Interviewer: The target is the head-tail adaptor protein from Pseudomonadota.

Target sequence: MTSPLAGLSRTIGSALSGIFFDAVLYRDAAAAGPNDWTPGAVTTTSYPCKALADAWSAYQIAGGMVAGSDAKVLILAASLSIEPQAGDRVTVRGETYALVSDGGSRPAVMGDPAKALWECRGRR

Starting minibinder sequence: DYMDNNMKLIRAFINRLWDALEELAKGKSESEEYKEIIKEMEELVKKMPDEKTKKGAQKIVDALKKLQ

Predicted starting complex, target first:
């Protein structure tokens, strides 16, 4: 018998993809500059995905896990070709959220054990 | 409105889904805790006003029940 979690990410992603919204994750990367005194160009890469925005609980905010201005940005892991990280930006339903790790003890991105969902701290 | 109410049910469902996945990772697919989580998820599915949402959520519940 394979792990009970095997394949659940795809099942969950397929079942929920029609409910989550079309979204885009943006990631910046800085190129090395041509010399020590010239900064390199910043390149932005876009990654389509399925996402939705929600609120964190009053308990999580009061407990210092997230900042009061943070949104909960959920991303279907099967819909995104990379792992999100702090500094990425997610645009969903016309709002753009920076994925942040400051102002609270919870990391910017957490995954569930089946790798079905990314639960992110977003700040507009 | 309809979108806000539907999304509240989806968010609650996802929270319990996360809990179910954590129980599975601990090897507790036959526990009373896991059974209760699935029962709560089924109650949430029944309340969902959108049939497409209901159908998707039920597929997830069915998959979790097969792992009991």
């Amino acid at each position: 018998m394979t792990s009970p979690l095997a394949g659940l990410s795809r099942t969950i992603g397929s079942a929920l993809s029609g409910i989550f919204f079309d979204a885009v994750l943006y990631r910046d990367a800085a190129a090395a500059g041509p010399n020590d005194w010239t900064p390199g160009a910043v390149t932005t890469t876009s990654y389509p995905c399925k996402a939705l925005a929600d609120a964190w609980s009053a308990y999580q905010i009061a407990g210092g896990m997230v900042a009061g201005s943070d949104a909960k940005v959920l991303i279907l892991a099967a819909s995104l070709s990379i792992e999100p990280q702090a500094g990425d930006r997610v645009t969903v339903r016309g709002e753009t959220y920076a994925l942040v790790s400051d102002g609270g003890s919870r990391p910017a991105v957490m995954g569930d054990p089946a790798k079905a969902l990314w639960e992110c701290r977003g700040r507009r | 409105d309809y979108m806000d109410n539907n999304m509240k049910l989806i968010r609650a469902f996802i929270n319990r889904l996360w809990d179910a996945l954590e129980e599975l990772a601990k090897g507790k697919s036959e526990s009373e805790e896991y059974k209760e989580i699935i029962k709560e998820m089924e109650e949430l599915v029944k309340k969902m006003p959108d049939e497409k949402t209901k159908k998707g959520a039920q597929k997830i519940v069915d998959a979790l029940k097969k792992l009991q």

Designer: All structures and binding effects here are model predictions, not experimental findings.

Interviewer: How do you rate D62N as a change to the binder?

Designer: Neutral, most likely, by the prediction. Position 62 lies in the binder's third helix, and neither Asp nor Asn makes steady contact with the target. Removing the charge appears to matter little, and the starting sequence remains the working design.

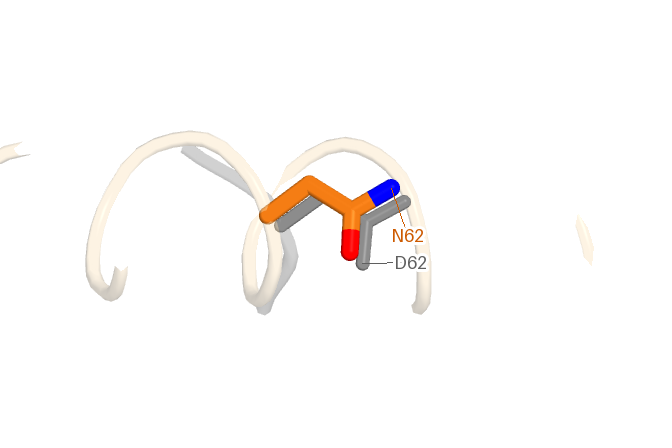
D62N has no target residue close enough to draw; in the close-ups, the old side chain is gray, the new one orange and target residues blue. Dashes in these pictures mark polar contacts in a single prediction; the text follows the consensus of the predictions, so the two can differ.

Interviewer: Does A63W help or hurt binding?

Designer: It is predicted to hurt. The binder's Ala63, also in the third helix, only grazes Leu8 and Thr11 on a target helix. Trp packs against both, but the binder's Leu67 loses contact with target Pro4. The large ring may be more than this spot comfortably holds, and Ala stays.

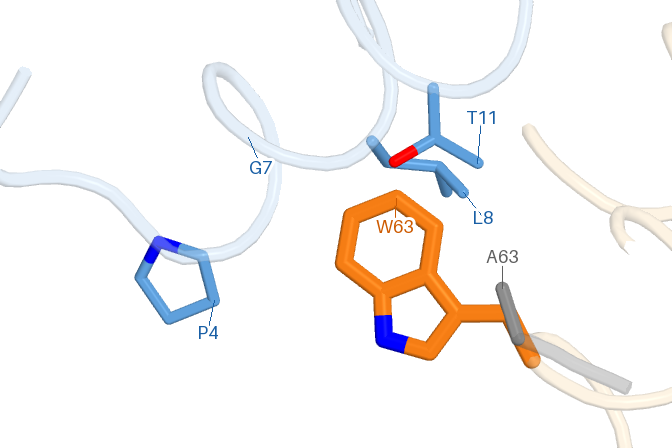
A63W is shown with target Pro4, Gly7, Leu8 and Thr11.

Interviewer: Does I10V+A63L undermine what the working design already does?

Designer: No, it keeps pace in the prediction and is not carried forward. In the binder's first helix, Val10 rests on target Ile19 as Ile did. Leu63 packs against target Leu8 and Thr11, and the binder's Lys52 picks up target Gly18. Binder Leu67 again leaves target Pro4, so that loss alone probably does not explain the Trp result.

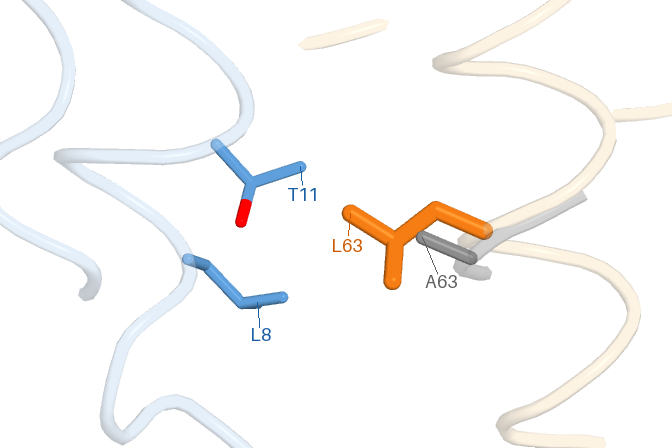
A63L is shown with target Leu8 and Thr11.

Interviewer: Does I60R make the binder stick better?

Designer: No, predicted binding is far worse, and Ile stays. The binder's Ile60, in the third helix, sits against Ile12, Ala15 and Leu16 on a hydrophobic face of the target helix. With Arg, no reliable bound arrangement emerges. The likely reason is the cost of burying a long, charged side chain among nonpolar ones.

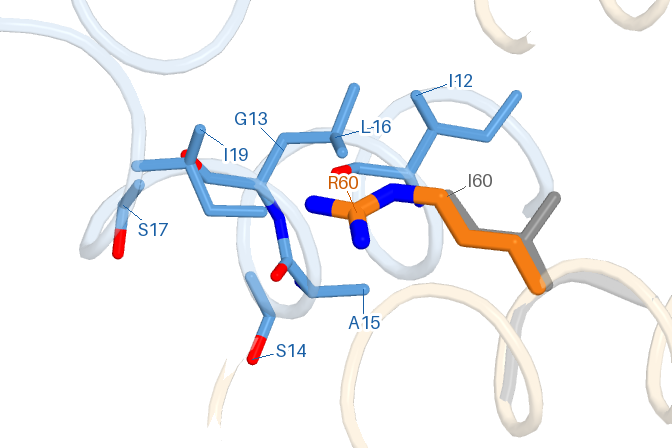
I60R is laid onto the earlier design's pose, with target residues including Ile12, Ala15, Leu16 and Ile19.

Interviewer: What is your rating of M3V+L21Y?

Designer: Very harmful, the model suggests, so both are dropped. In the binder's first helix, Met3 lies against target Phe21, while Leu21 fits between target Ile12 and the loop residues Asp112 and Ala114. The new design cannot be placed on the target with confidence. Tyr may crowd that space, but the effects of the two replacements cannot be separated.

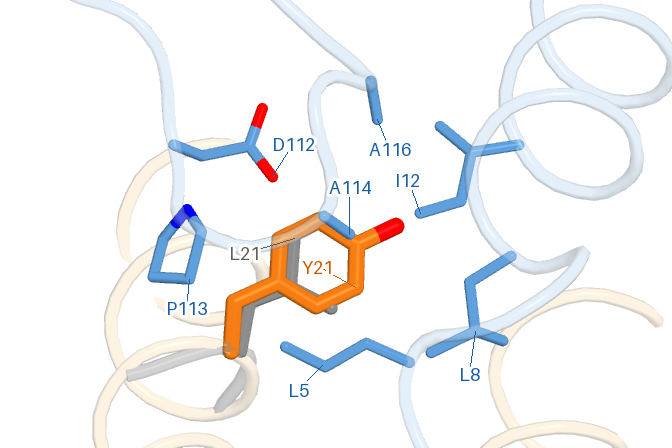
L21Y is laid onto the earlier design's pose, with target residues including Ile12, Asp112, Pro113 and Ala114.

Interviewer: Would M3F hurt or help?

Designer: It helps, according to the prediction, and this becomes the working design. The binder's Met3 packed against target Phe21, whereas Phe3 only brushes target Arg93. One turn along the helix, binder Met7 gains contact with target Asp54. The ring may shift how this end of the helix settles, but the contacts do not clearly explain the gain.

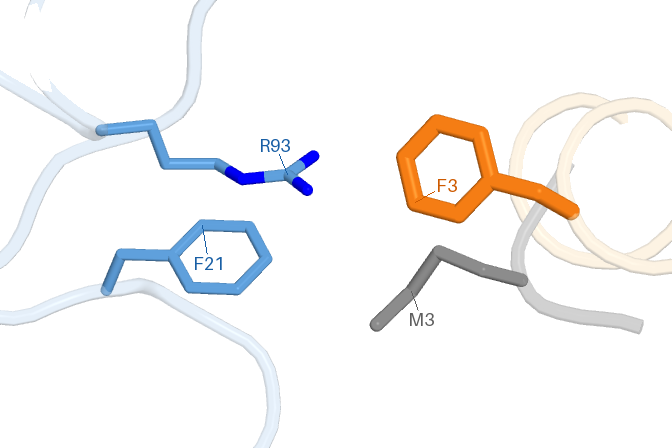
M3F is shown with target Phe21 and Arg93.

Interviewer: Does K59R weaken the new working design?

Designer: No, predicted binding holds level. The binder's Lys59, in the third helix, just reaches target Ala15. Arg packs against it and hydrogen-bonds to target Ser14. Such a bond may do little more than replace one to water, and Lys stays.

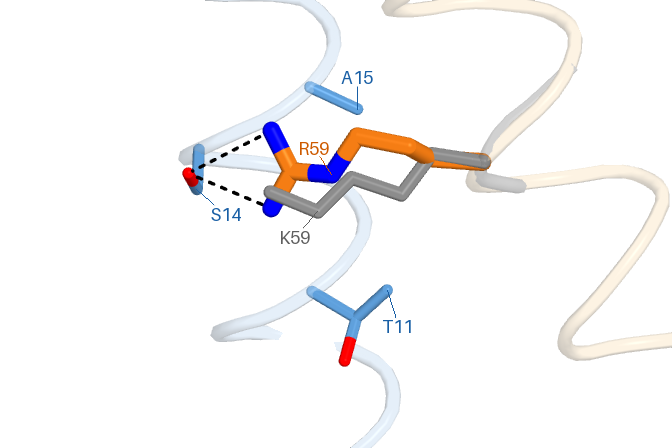
K59R is shown with target Thr11, Ser14 and Ala15.

Interviewer: Does E22M give a better grip on the target?

Designer: No, computed binding is worse, so Glu stays. Both side chains at this first-helix position lie against Pro113 in a target loop. Elsewhere, binder Met7 trades target Asp54 for Phe21, and binder Ile14 loses target Leu74. The binder's Arg11 and Asn15 gain hydrogen bonds to the target's Ala53 backbone and Lys72, respectively. These mixed changes give no clear cause.

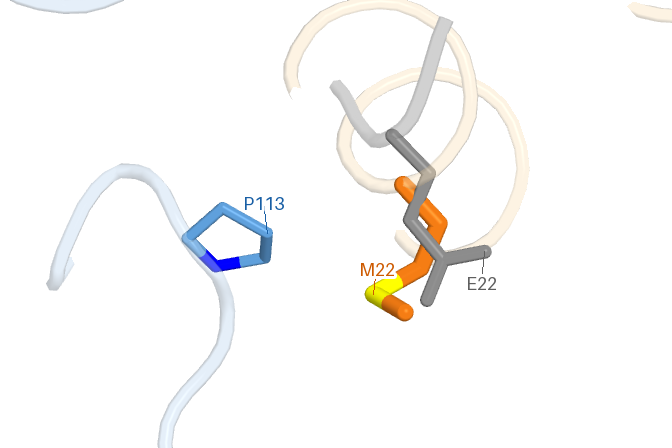
E22M is shown with target Pro113.

Interviewer: How does D1S+R11K rate?

Designer: Beneficial, most likely, on the computed evidence, and both join Phe3 in the working design. Binder position 1, in a terminal loop, has no steady target contact before or after. In the first helix, Arg11 formed a salt bridge with target Asp54. Lys11 instead lies along Leu52 and Asp54 of that target strand and hydrogen-bonds to the backbone of Ala53.

The binder's Phe3 now packs on target Phe21 and its Asn15 hydrogen-bonds to target Lys72, although its Met7 leaves target Asp54. The slimmer Lys may fit the strand better, but a contribution from Ser1 cannot be excluded.

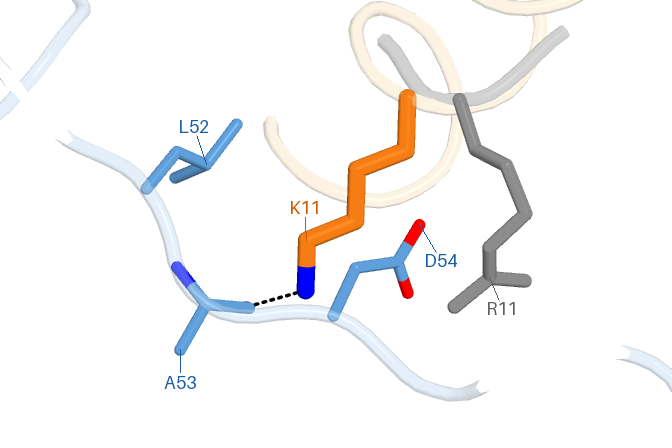
R11K is shown with target Leu52, Ala53 and Asp54.

Interviewer: Is Y2E+D19L a help or a hindrance?

Designer: Neither, in the prediction, and the pair is not kept. Both positions are in the binder's first helix, and neither engages the target steadily with its old or new side chain. That probably explains why such different chemistry changes so little.

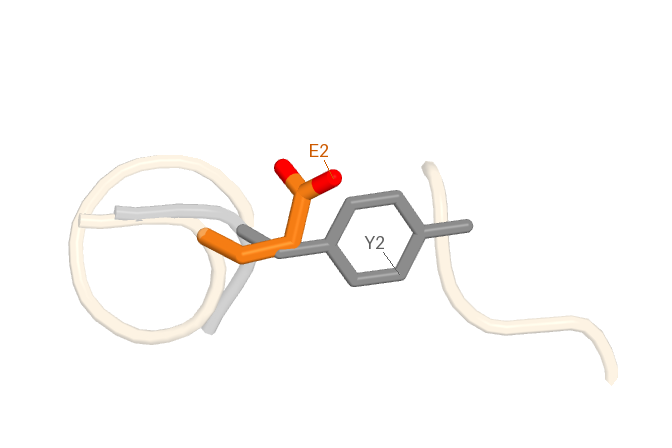
Y2E is shown with no target residue near enough to draw.

Interviewer: Does K59R undermine the working design now that it carries Ser1 and Lys11?

Designer: No, it is again predicted to keep pace. Here the binder's Lys59 has no steady contact, while Arg once more hydrogen-bonds to target Ser14 and packs on Ala15. The added contacts bring no clear benefit in either background, so Lys remains.

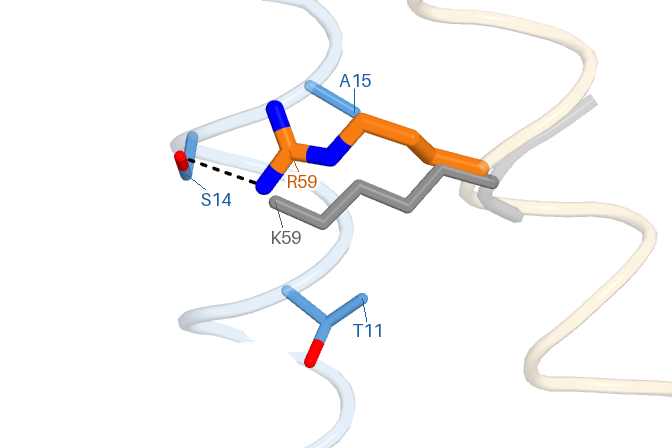
K59R is shown beside target Thr11, Ser14 and Ala15.

Interviewer: Does the binder hold on better with F3L+A63P?

Designer: No, predicted binding stays roughly where it was, and neither is adopted. The binder's Leu3 gives up the contact Phe made with target Phe21. Its Pro63 grazes only target Thr11, where Ala also grazed Leu8. Proline often strains a helix, so the contacts leave the lack of a penalty unexplained.

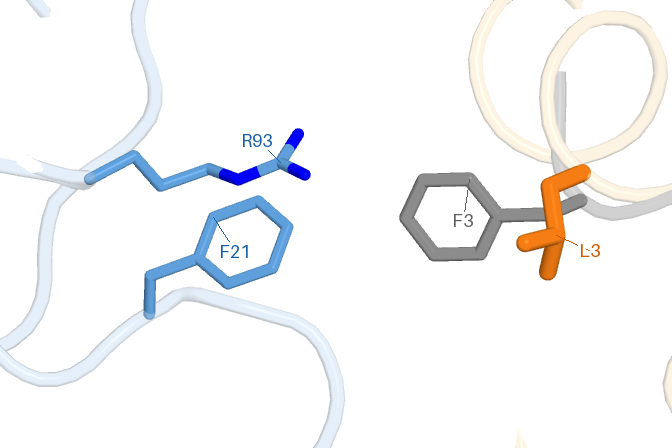
F3L is shown with target Phe21 and Arg93.

Interviewer: How would you judge L24V+T53K?

Designer: Probably harmful, by the model's account, so both are left behind. In the binder's first helix, Val24 keeps Leu's contact with target Leu5 and adds Pro4. In the third, Lys53 lies against target Ile19 as Thr did, bringing a charge near a hydrophobic residue. Binder Lys11 loses target Leu52, and binder Ile14 loses target Leu74. Either replacement could be disturbing the fit along the strands.

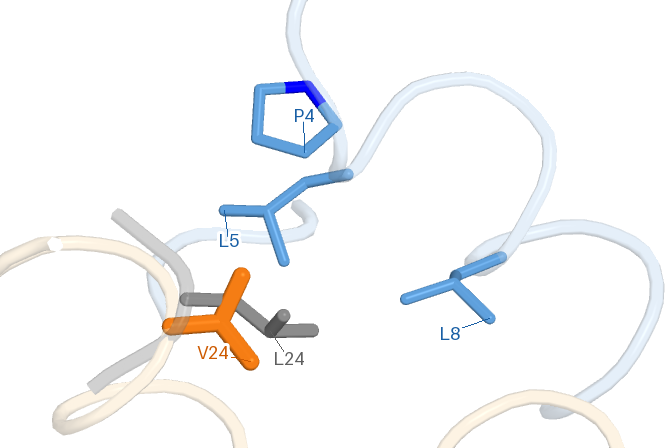
L24V is shown with target Pro4, Leu5 and Leu8.

Interviewer: Say whether K11N+N15Q hurts or helps.

Designer: It hurts predicted binding, and the working design stands. The binder's Asn11 packs against target Asp54 and hydrogen-bonds to it, but lacks Lys's hold on Leu52 and the Ala53 backbone. Binder Gln15 loses Asn's hydrogen bond to target Lys72 and only skims that residue and Glu119. Side-chain length seems to matter, though either change could account for the decline.

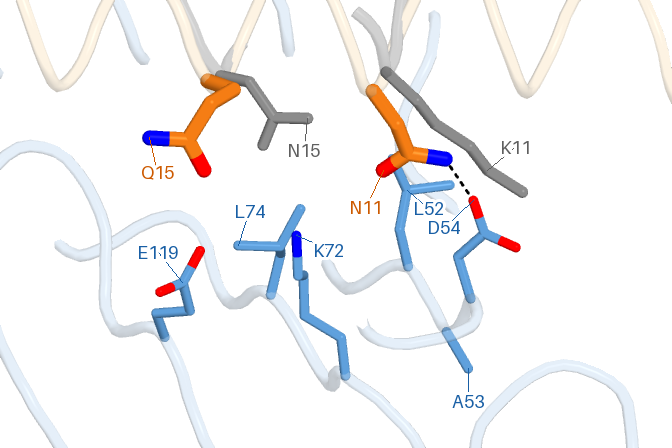
K11N+N15Q is shown with target Leu52, Ala53, Asp54, Lys72, Leu74 and Glu119.

Interviewer: Does I60L+L67I undercut the working design?

Designer: Yes, the prediction says it does, and neither is kept. In the binder's third helix, Leu60 holds target Ile12 and Ala15 but loses Leu16, while Ile67 packs on target Leu8 as Leu did. The binder's Lys11, Ile14 and Asn15 also lose target Leu52, Leu74 and Lys72, respectively. Both replacements only move a branch point, which suggests that shape matters as well as hydrophobicity.

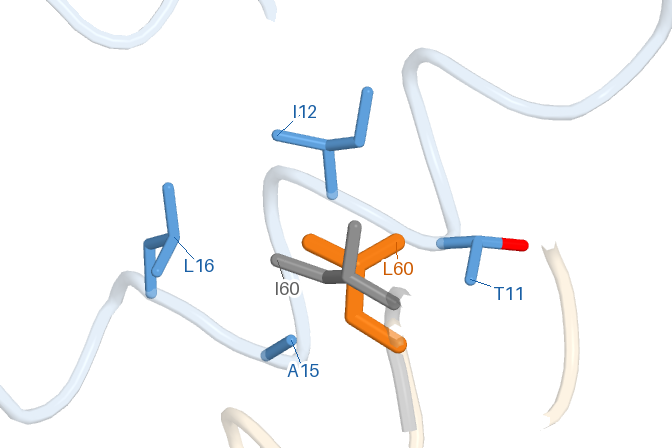
I60L is shown with target Thr11, Ile12, Ala15 and Leu16.

Interviewer: Does K11V make the binder stick better?

Designer: No, it makes predicted binding worse, so Lys stays. The binder's Val11 still touches target Asp54, but loses Leu52 and the hydrogen bond to the Ala53 backbone. This replacement comes alone, so it isolates the position. Like the Asn design, it suggests a need for a long side chain with a hydrogen-bond donor at its tip.

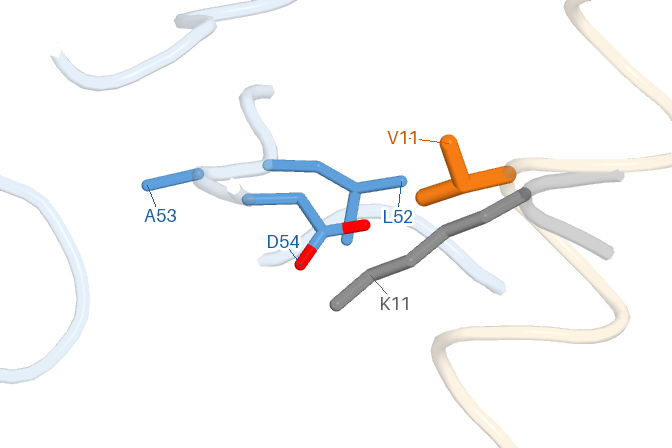
K11V is shown with target Leu52, Ala53 and Asp54.

Interviewer: How do you rate M7W+A63W?

Designer: Very harmful, in the prediction, and both are dropped. The binder's Trp7, in the first helix, packs on target Leu52 as Met did. Its Trp63 presses against target Gly7, Leu8 and Thr11, where Ala made only light contact. Meanwhile, binder Lys11, Ile14 and Asn15 lose target Leu52, Leu74 and Lys72. The rings may prop the binder away from the strands. Trp63 was unfavorable alone in the starting background, but Trp7's share is unknown.

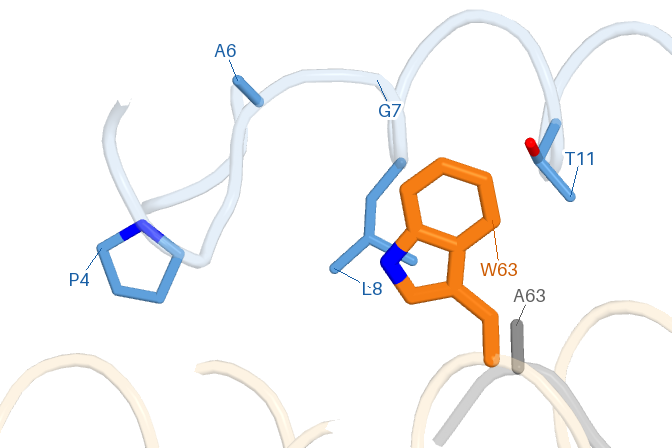
A63W is shown with target Pro4, Ala6, Gly7, Leu8 and Thr11.

Interviewer: Which design comes out best overall?

Designer: The one carrying D1S+M3F+R11K. Its predicted binding is far better than the starting design's, and its interface is modelled with confidence.

Final sequence: SYFDNNMKLIKAFINRLWDALEELAKGKSESEEYKEIIKEMEELVKKMPDEKTKKGAQKIVDALKKLQ

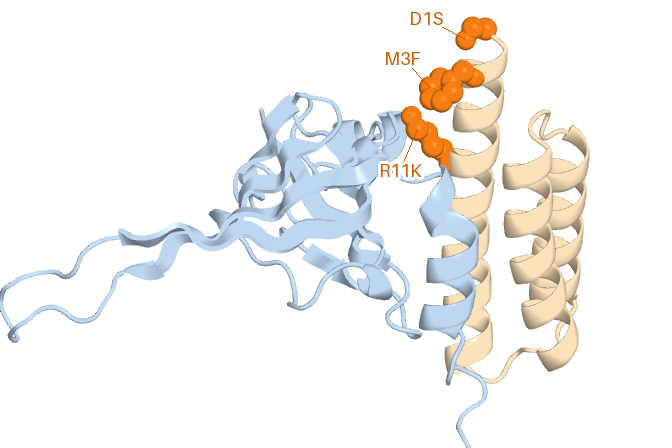
The whole final complex shows the target in pale blue and the binder in pale orange, with the side chains that differ from the start as orange spheres.

Interviewer: What does this target want from a binder?

Designer: The predictions favor a closely fitted hydrophobic surface against the target's helical face, from Leu8 to Ile19. The binder's Ile10, Ile14, Leu17, Leu21, Ile60 and Leu67 supply it, along with Thr53. Binder Trp18 spans target Met110, Gly111, Asp112, Leu117 and Glu119, though it is never varied, and binder Glu22 and Ala25 rest on target Pro113.

Along the target's strands, they favor a long donor such as Lys at binder position 11, reaching the Ala53 backbone. Around it, the binder's Phe3 meets target Phe21, its Met7 meets Leu52 and its Asn15 bonds to Lys72. Binder positions 2, 19, 59 and 62 appear tolerant of the replacements tried.

The predictions argue against Arg at binder position 60, Trp at 63, Met at 22 and short side chains at 11. Tyr21 and Leu60 are suspect, although each appears only in a pair. Extra contacts are no guarantee of a predicted gain, and several weaker designs add or keep local packing while losing their hold on target Leu52 and Leu74.